A binding site that mixes exposed hydrophobic side chains with charges of both signs poses a double problem: a partner has to cover the nonpolar surface while compensating the polar groups for the water it displaces. The sulfurtransferase complex subunit TusB from Idiomarina presents such a site, built from a helix and neighbouring strands and loops, and the partner considered here is an antibody Fv. Every structure and every effect on binding described below is a computational prediction, not a measurement.

The target sequence is: MNTLHWVRDNSLSAWLEMHSHLLGQDDAFLVSEQALKTLPDSSPVAQTIYARKSDIESSKATEPSYLVVKSDAEWVELVLSFQQQMTW

The starting design is: VH: QITLKESGPTLVKPTQTLTLTCSFSGFSLDEPLVGVGWIRQPPGKALEWLALIFRHGNGHHTTSLKTRLTISKDTSKNQVVLTMTNMDPVDTATYYCARAVVHDSNLSISFDIWGQGTTVTVSS VL: ELVLTQPPSVSAAPGQKVTISCSGSSSNIGRGYVSWYQQLPGTAPKLLIYDNNKRPSGIPDRFSGSKSGTSATLGITGLQTGDEADYYCGTLDIFQFEWVFGGGTELTVL

Here is the predicted structure of the unmutated complex.
Amino acid sequence: MNTLHWVRDNSLSAWLEMHSHLLGQDDAFLVSEQALKTLPDSSPVAQTIYARKSDIESSKATEPSYLVVKSDAEWVELVLSFQQQMTW
Amino acid sequence: QITLKESGPTLVKPTQTLTLTCSFSGFSLDEPLVGVGWIRQPPGKALEWLALIFRHGNGHHTTSLKTRLTISKDTSKNQVVLTMTNMDPVDTATYYCARAVVHDSNLSISFDIWGQGTTVTVSS
Amino acid sequence: ELVLTQPPSVSAAPGQKVTISCSGSSSNIGRGYVSWYQQLPGTAPKLLIYDNNKRPSGIPDRFSGSKSGTSATLGITGLQTGDEADYYCGTLDIFQFEWVFGGGTELTVL
Repeated sequence: MNTLHWVRDNSLSAWLEMHSHLLGQDDAFLVSEQALKTLPDSSPVAQTIYARKSDIESSKATEPSYLVVKSDAEWVELVLSFQQQMTW
Repeated sequence: QITLKESGPTLVKPTQTLTLTCSFSGFSLDEPLVGVGWIRQPPGKALEWLALIFRHGNGHHTTSLKTRLTISKDTSKNQVVLTMTNMDPVDTATYYCARAVVHDSNLSISFDIWGQGTTVTVSS
Repeated sequence: ELVLTQPPSVSAAPGQKVTISCSGSSSNIGRGYVSWYQQLPGTAPKLLIYDNNKRPSGIPDRFSGSKSGTSATLGITGLQTGDEADYYCGTLDIFQFEWVFGGGTELTVL
């Protein structure tokens, strides 16, 4: 089972401290809001970290090189392509 | 012209497994942003969402029933199947399938076309 | 389980206006998009409003929707006896990633 972890209100670092035991090898992250704004300069995980382009533009967040950016249409398809979605 | 129709048994006994089929025409589950959901309504009560499936084939289920529900599709037959295990008299309801549409660029979902519903009674 | 809150019933005379409220939380109405459904007696539900305030083709403009904060409202003007029905709001709860309906509102046209 692959899970998309949609992290919004907490930083990704805080999520990892509390929930890293839930992280599967085929999982991925989608970051928005606070999680997007607080991304570290280098990736803290092996899994792909996605963000929506319009979220980046509206928040004026820094775009680390590891961040995989999706257009609005791509983003909806991405969310629906995972077996499970968990929002944090 | 888009249509959906529910089919399956109208009477089941407690503990049995219910299998319902939604047969639809006028759209395909190969299309992006289109799905099929199952909703039930006990007599005189509110609508209750059960499950939803899109072209990717991944089932999404209401948390309270997810261990009892399976949703799957057969795209070539334009069918979606709902299976619900361990039926109980409280599961007596009209069961609807409906087309789900995701409105562009957002997770704005609506059920825009509904089947007529099929009434399932769970009784000894 | 997860249910949006609607008043159980509302009523008004033909020609009048009514509003039906739908209250939720930040995880559903607040961050999501509301749709409204009409269920005439003995029939399947029918979509009235989607994307908070948009009407499908064939829905007259006397039906309207709006959203503010964690609440949504369905407005019906020029009430007709054929509008007697149950009305449901619905939205995706993005924290649970599951659909949720309101408890329904019975509209009576006196």

Residues are numbered sequentially along each chain, not by an antibody convention, and those of the Fv are marked heavy or light. At the outset, the heavy chain loops lie mainly along the target helix from D72 to S81, while the light chain reaches target R8, V79, Q85 and T87. Each round tests a substitution against the reference, meaning the best design so far.

Round 1 tests heavy F54M in CDR-H2, which is predicted to weaken binding. Methionine rests against target L80, as phenylalanine does, but nearby heavy H56 loses both its packing against L80 and its hydrogen bond to that residue's backbone. New contacts between heavy L33 and target E77 apparently do not compensate. The rigid ring may support this loop better than a flexible chain does.

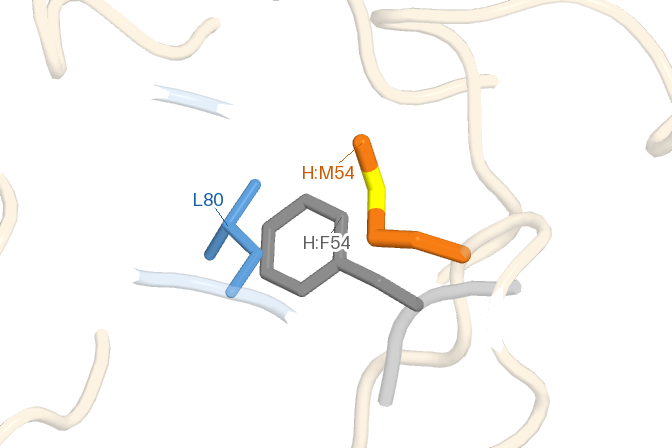
Heavy F54M beside target L80, with the old side chain in gray, the new one in orange and the target in blue. The close-ups each come from a single predicted structure, whose polar contacts are dashed; the discussion ignores those that don't recur across predictions.

In round 2, heavy F54L is also inferior by the score. Leucine keeps the contact with target L80, and heavy L107 joins it there, but the hydrogen bond from heavy H56 to the L80 backbone again disappears. Hydrophobic character alone seems insufficient to replace phenylalanine.

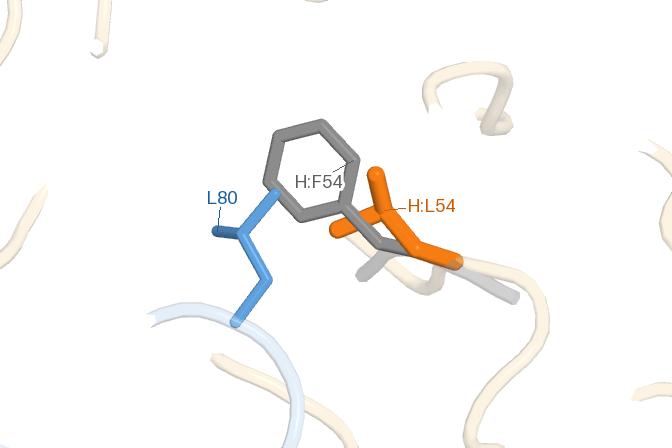
Heavy F54L beside target L80.

With heavy R55K in CDR-H2, the subject of round 3, the modelled interaction gets weaker. Arginine forms a salt bridge with target E77, whereas lysine finds no lasting partner, and heavy H56 lets go of target L80. Since the charge is conserved, the difference probably lies in arginine's longer reach and its broad, hydrogen-bonding guanidinium group.

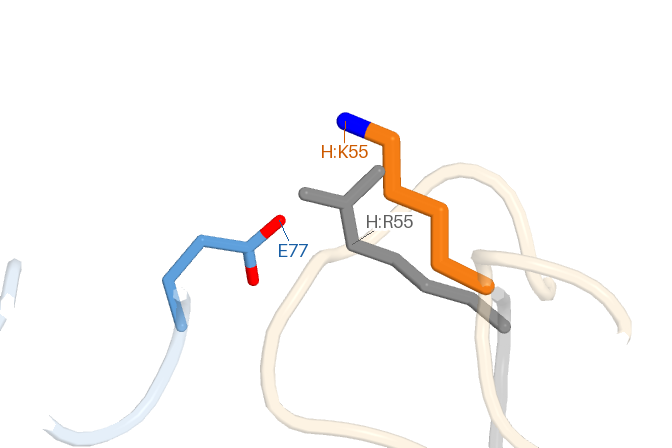
Heavy R55K with target E77.

Round 4 introduces light F97L in CDR-L3 and is expected to reduce affinity sharply. The phenylalanine lies against target V79 and Q85. The leucine variant cannot be placed on the target with confidence, so its contacts are unknown, but the result suggests that the ring helps to seat the Fv.

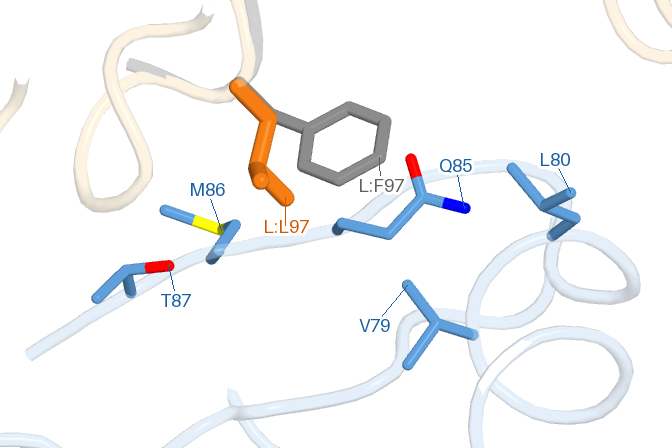
Light F97L, laid onto the pose of the reference, with target V79, L80, Q85, M86 and T87.

Light F95M, in the same loop, is predicted in round 5 to be harmless but of no benefit. Methionine takes over the packing against target T87, which suggests that this contact does not require an aromatic ring. The reference keeps its phenylalanine.

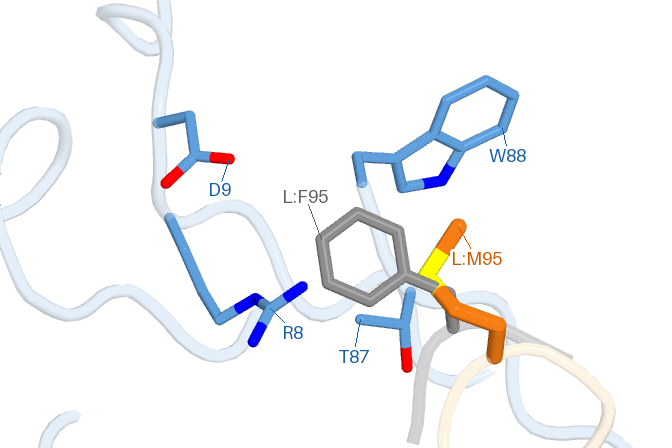
Light F95M with target R8, D9, T87 and W88.

Round 6 tests heavy N106I in CDR-H3, and the modelled interaction stays about the same. Asparagine's hydrogen bond to target R52 gives way to glancing contacts with R52, W75 and V76. Either that bond contributes little or the added nonpolar surface offsets its loss. The starting design is still the reference.

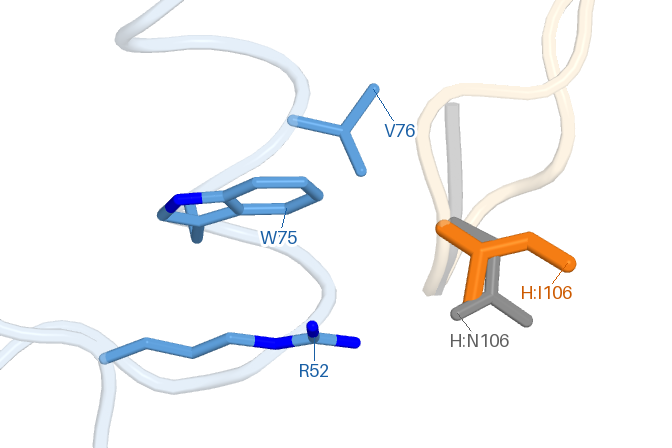
Heavy N106I with target R52, W75 and V76.

In round 7, heavy S105Y in CDR-H3 is predicted to strengthen binding. Tyrosine preserves the hydrogen bond from its own backbone to target R52 and the packing against D72, and it extends to A73. Elsewhere, heavy P32 settles against target E77, and the backbone of heavy L33 forms a hydrogen bond to the same glutamate. Fuller coverage of the helix plausibly explains the gain, and this variant becomes the reference.

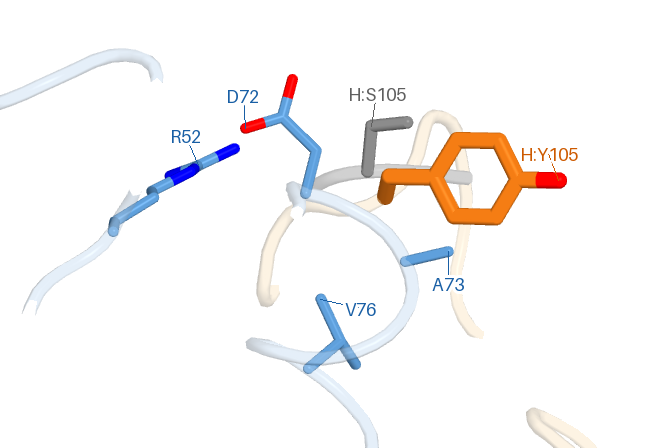
Heavy S105Y with target R52, D72, A73 and V76.

Round 8 tests light F97T, which is far inferior by the score. As with leucine, no reliable bound arrangement emerges. Threonine is small, branched and partly polar, and presumably cannot fill the space that the ring occupies against target V79 and Q85.

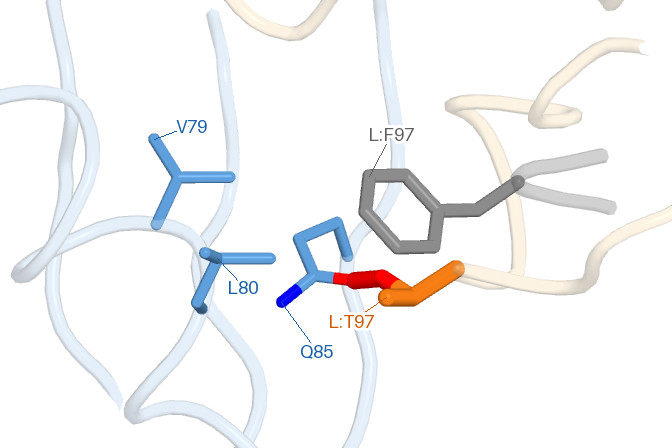
Light F97T with target V79, L80 and Q85.

Heavy F54M returns in round 9, now alongside heavy Y105, and is again expected to reduce affinity. This time methionine only grazes target L80, and no other contact is lost. The disturbance of heavy H56 therefore seems an incomplete explanation for the earlier results, and the fit of the ring itself against L80 is the likelier common factor.

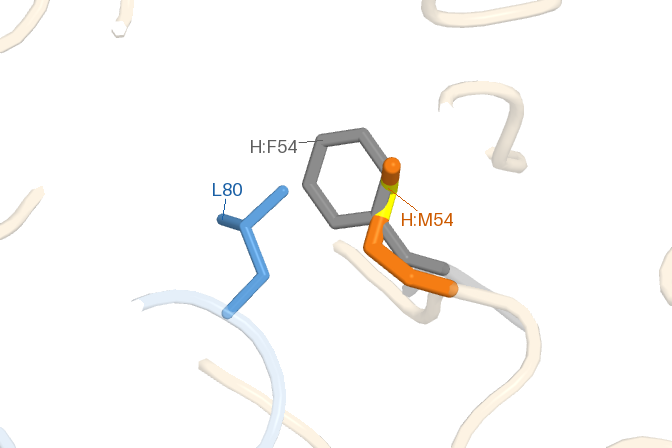
Heavy F54M beside target L80.

Round 10 introduces light R31E in CDR-L1, and the modelled interaction gets stronger. The original arginine makes a salt bridge with target E33, but it also presses against target R8, bringing like charges together. Glutamate gives up the bridge to E33 and pairs with R8. Turning a repulsion into an attraction appears to outweigh that loss, and the substitution is carried forward.

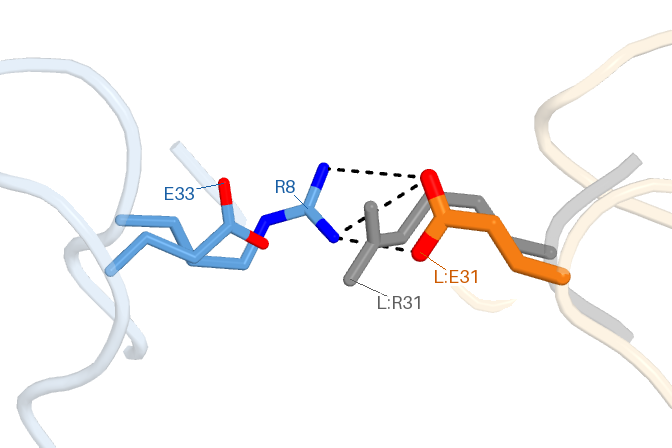
Light R31E with target R8 and E33.

Light Q96R in CDR-L3, tested in round 11, is expected to leave affinity essentially unchanged. Although both of its neighbours in the loop touch the target, neither glutamine nor arginine does so consistently at this position. The substitution is not retained.

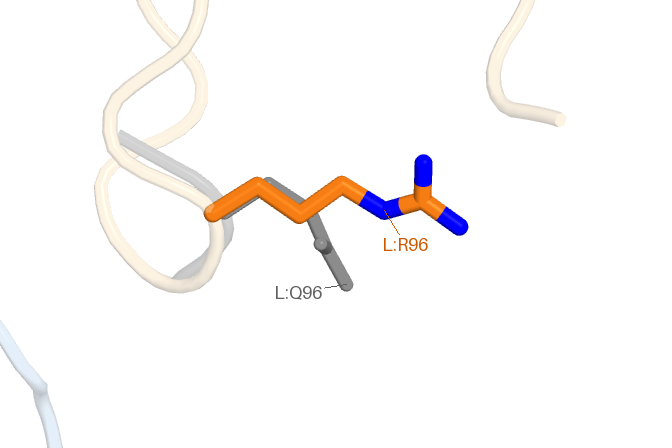
Light Q96R, with no target residue close enough to be drawn.

In round 12, heavy N106E is expected to enhance affinity. The hydrogen bond to target R52 becomes a salt bridge. Heavy L107 also regains its starting contact with target W6, while light I94 and light F95 lose contacts that the reference makes with target W6 and R8, respectively. Because isoleucine makes no appreciable difference here, the gain most plausibly comes from the complementary charge. The reference now carries heavy S105Y/N106E and light R31E.

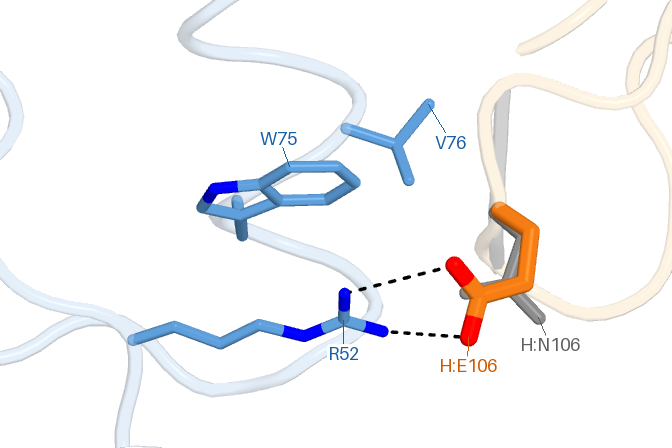
Heavy N106E with target R52, W75 and V76.

Round 13 repeats light Q96R on this reference, and it is again predicted to be neutral. Neither side chain holds a stable contact with the target, so the added charge seems to have nothing to act on. Glutamine stays.

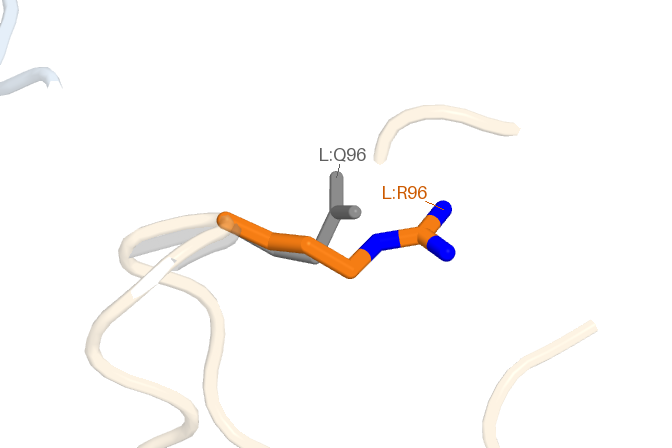
Light Q96R, with no target residue near enough to appear.

With heavy V34I in CDR-H1, round 14 leaves the modelled interaction much as it is. Neither valine nor isoleucine engages the target steadily, and the extra methylene group is apparently accommodated without consequence. The reference is unchanged.

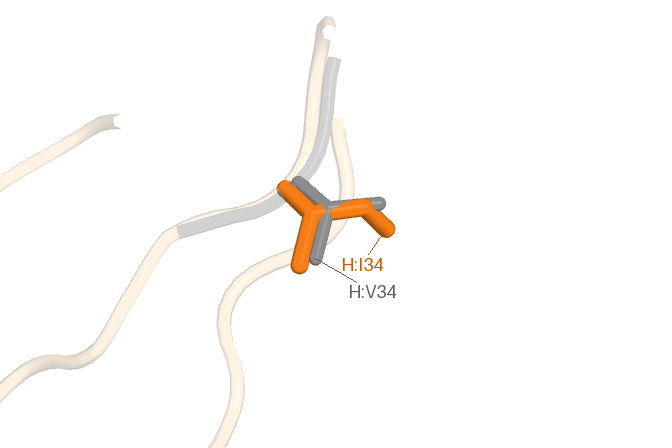
Heavy V34I, with no target residue within drawing distance.

Round 15 tests heavy L33H, also in CDR-H1, which is predicted to be harmful. Histidine still lies against target V76 and E77, but the hydrogen bond from its backbone to E77 is lost. The polar imidazole is probably a poorer match than leucine for V76, and its different shape may shift the backbone.

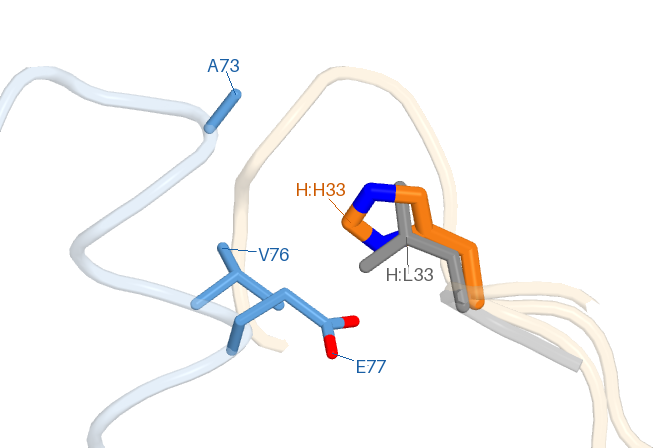
Heavy L33H with target A73, V76 and E77.

At the adjacent position, heavy P32A is about level with the reference by the score in round 16. Alanine maintains the contact with target E77, suggesting that the proline ring is not needed to hold this part of the loop in place. The substitution is not adopted.

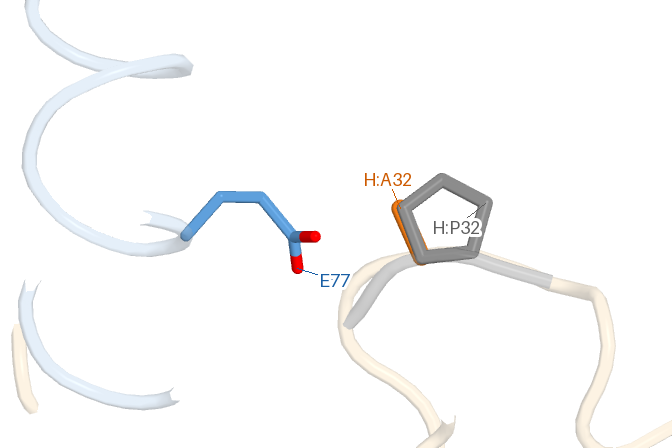
Heavy P32A beside target E77.

In round 17, heavy N58L in CDR-H2 is predicted to weaken binding. Asparagine forms a hydrogen bond to the backbone of target S81 and rests against Q83. Leucine touches S81, F82 and Q83, but its side chain cannot make that bond. It probably covers a polar backbone group at the end of the helix without satisfying it, a cost that broader packing does not repay.

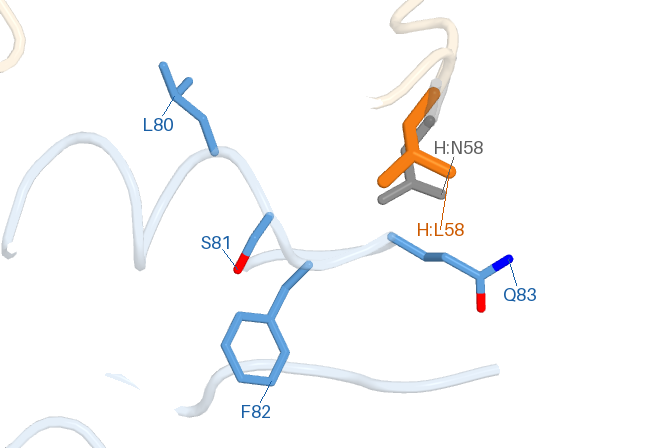
Heavy N58L with target L80, S81, F82 and Q83.

Round 18 introduces heavy H60R in CDR-H2, and the modelled interaction gets weaker. Histidine only brushes target F82, Q83 and Q85, whereas arginine forms a hydrogen bond to the F82 backbone. Meanwhile, heavy L107 loses its contact with target W6. That loss, or the cost of partly burying a charge, may outweigh the new bond, although the contacts do not settle the cause.

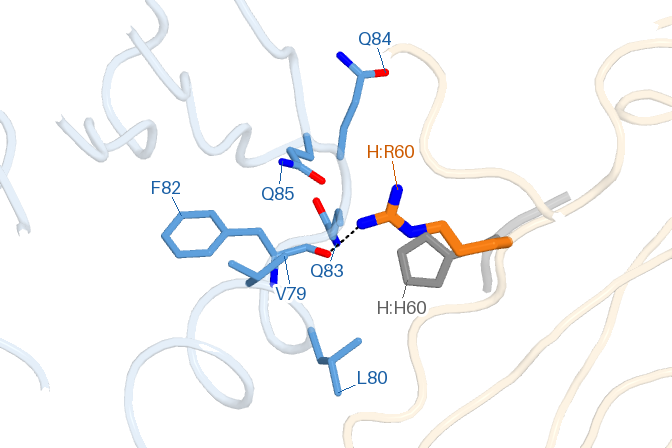
Heavy H60R with target V79, L80, F82, Q83, Q84 and Q85.

The best design overall is the reference established in round 12, which combines heavy S105Y/N106E with light R31E. It is far superior to the starting design by the score, and its interface is predicted with confidence.

Its sequence is: VH: QITLKESGPTLVKPTQTLTLTCSFSGFSLDEPLVGVGWIRQPPGKALEWLALIFRHGNGHHTTSLKTRLTISKDTSKNQVVLTMTNMDPVDTATYYCARAVVHDYELSISFDIWGQGTTVTVSS VL: ELVLTQPPSVSAAPGQKVTISCSGSSSNIGEGYVSWYQQLPGTAPKLLIYDNNKRPSGIPDRFSGSKSGTSATLGITGLQTGDEADYYCGTLDIFQFEWVFGGGTELTVL

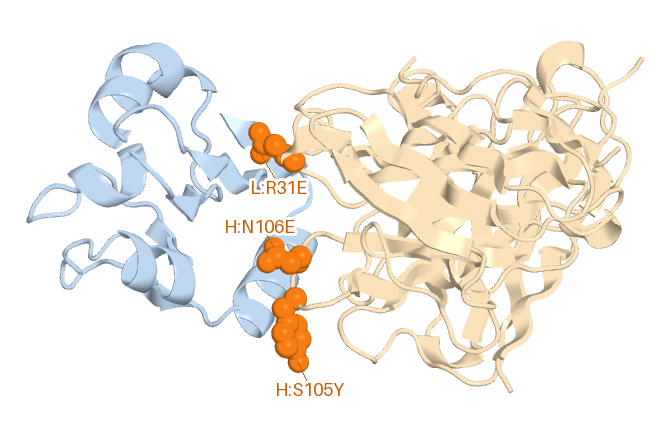
The whole final complex, with the target in pale blue, the binder in pale orange and the side chains that differ from the start as orange spheres.

Taken together, the predictions favor a binder that sets aromatic rings against the hydrophobic face of the target helix. Light F97 on target V79 and Q85 is the most sensitive position tested, and heavy F54 on target L80 is preferred to both methionine and leucine. Leucine suits heavy position 33, beside target V76, and tyrosine at heavy position 105 extends coverage to target A73. Heavy L107 lies against target W6, W75 and V79, although no substitution tests its importance.

Around this core, the predictions favor a matched partner for each polar group: glutamate at light position 31 for target R8, glutamate at heavy position 106 for target R52, arginine at heavy position 55 for target E77, and asparagine at heavy position 58 for the backbone of target S81. They disfavor shrinking the two key phenylalanines, placing a positive charge beside target R8, treating lysine as equivalent to heavy R55, trading the hydrogen bond of heavy N58 for nonpolar bulk, and introducing histidine at heavy position 33 or arginine at heavy position 60. Heavy positions 32 and 34 and light positions 95 and 96 tolerate the substitutions tried, with no predicted gain in affinity.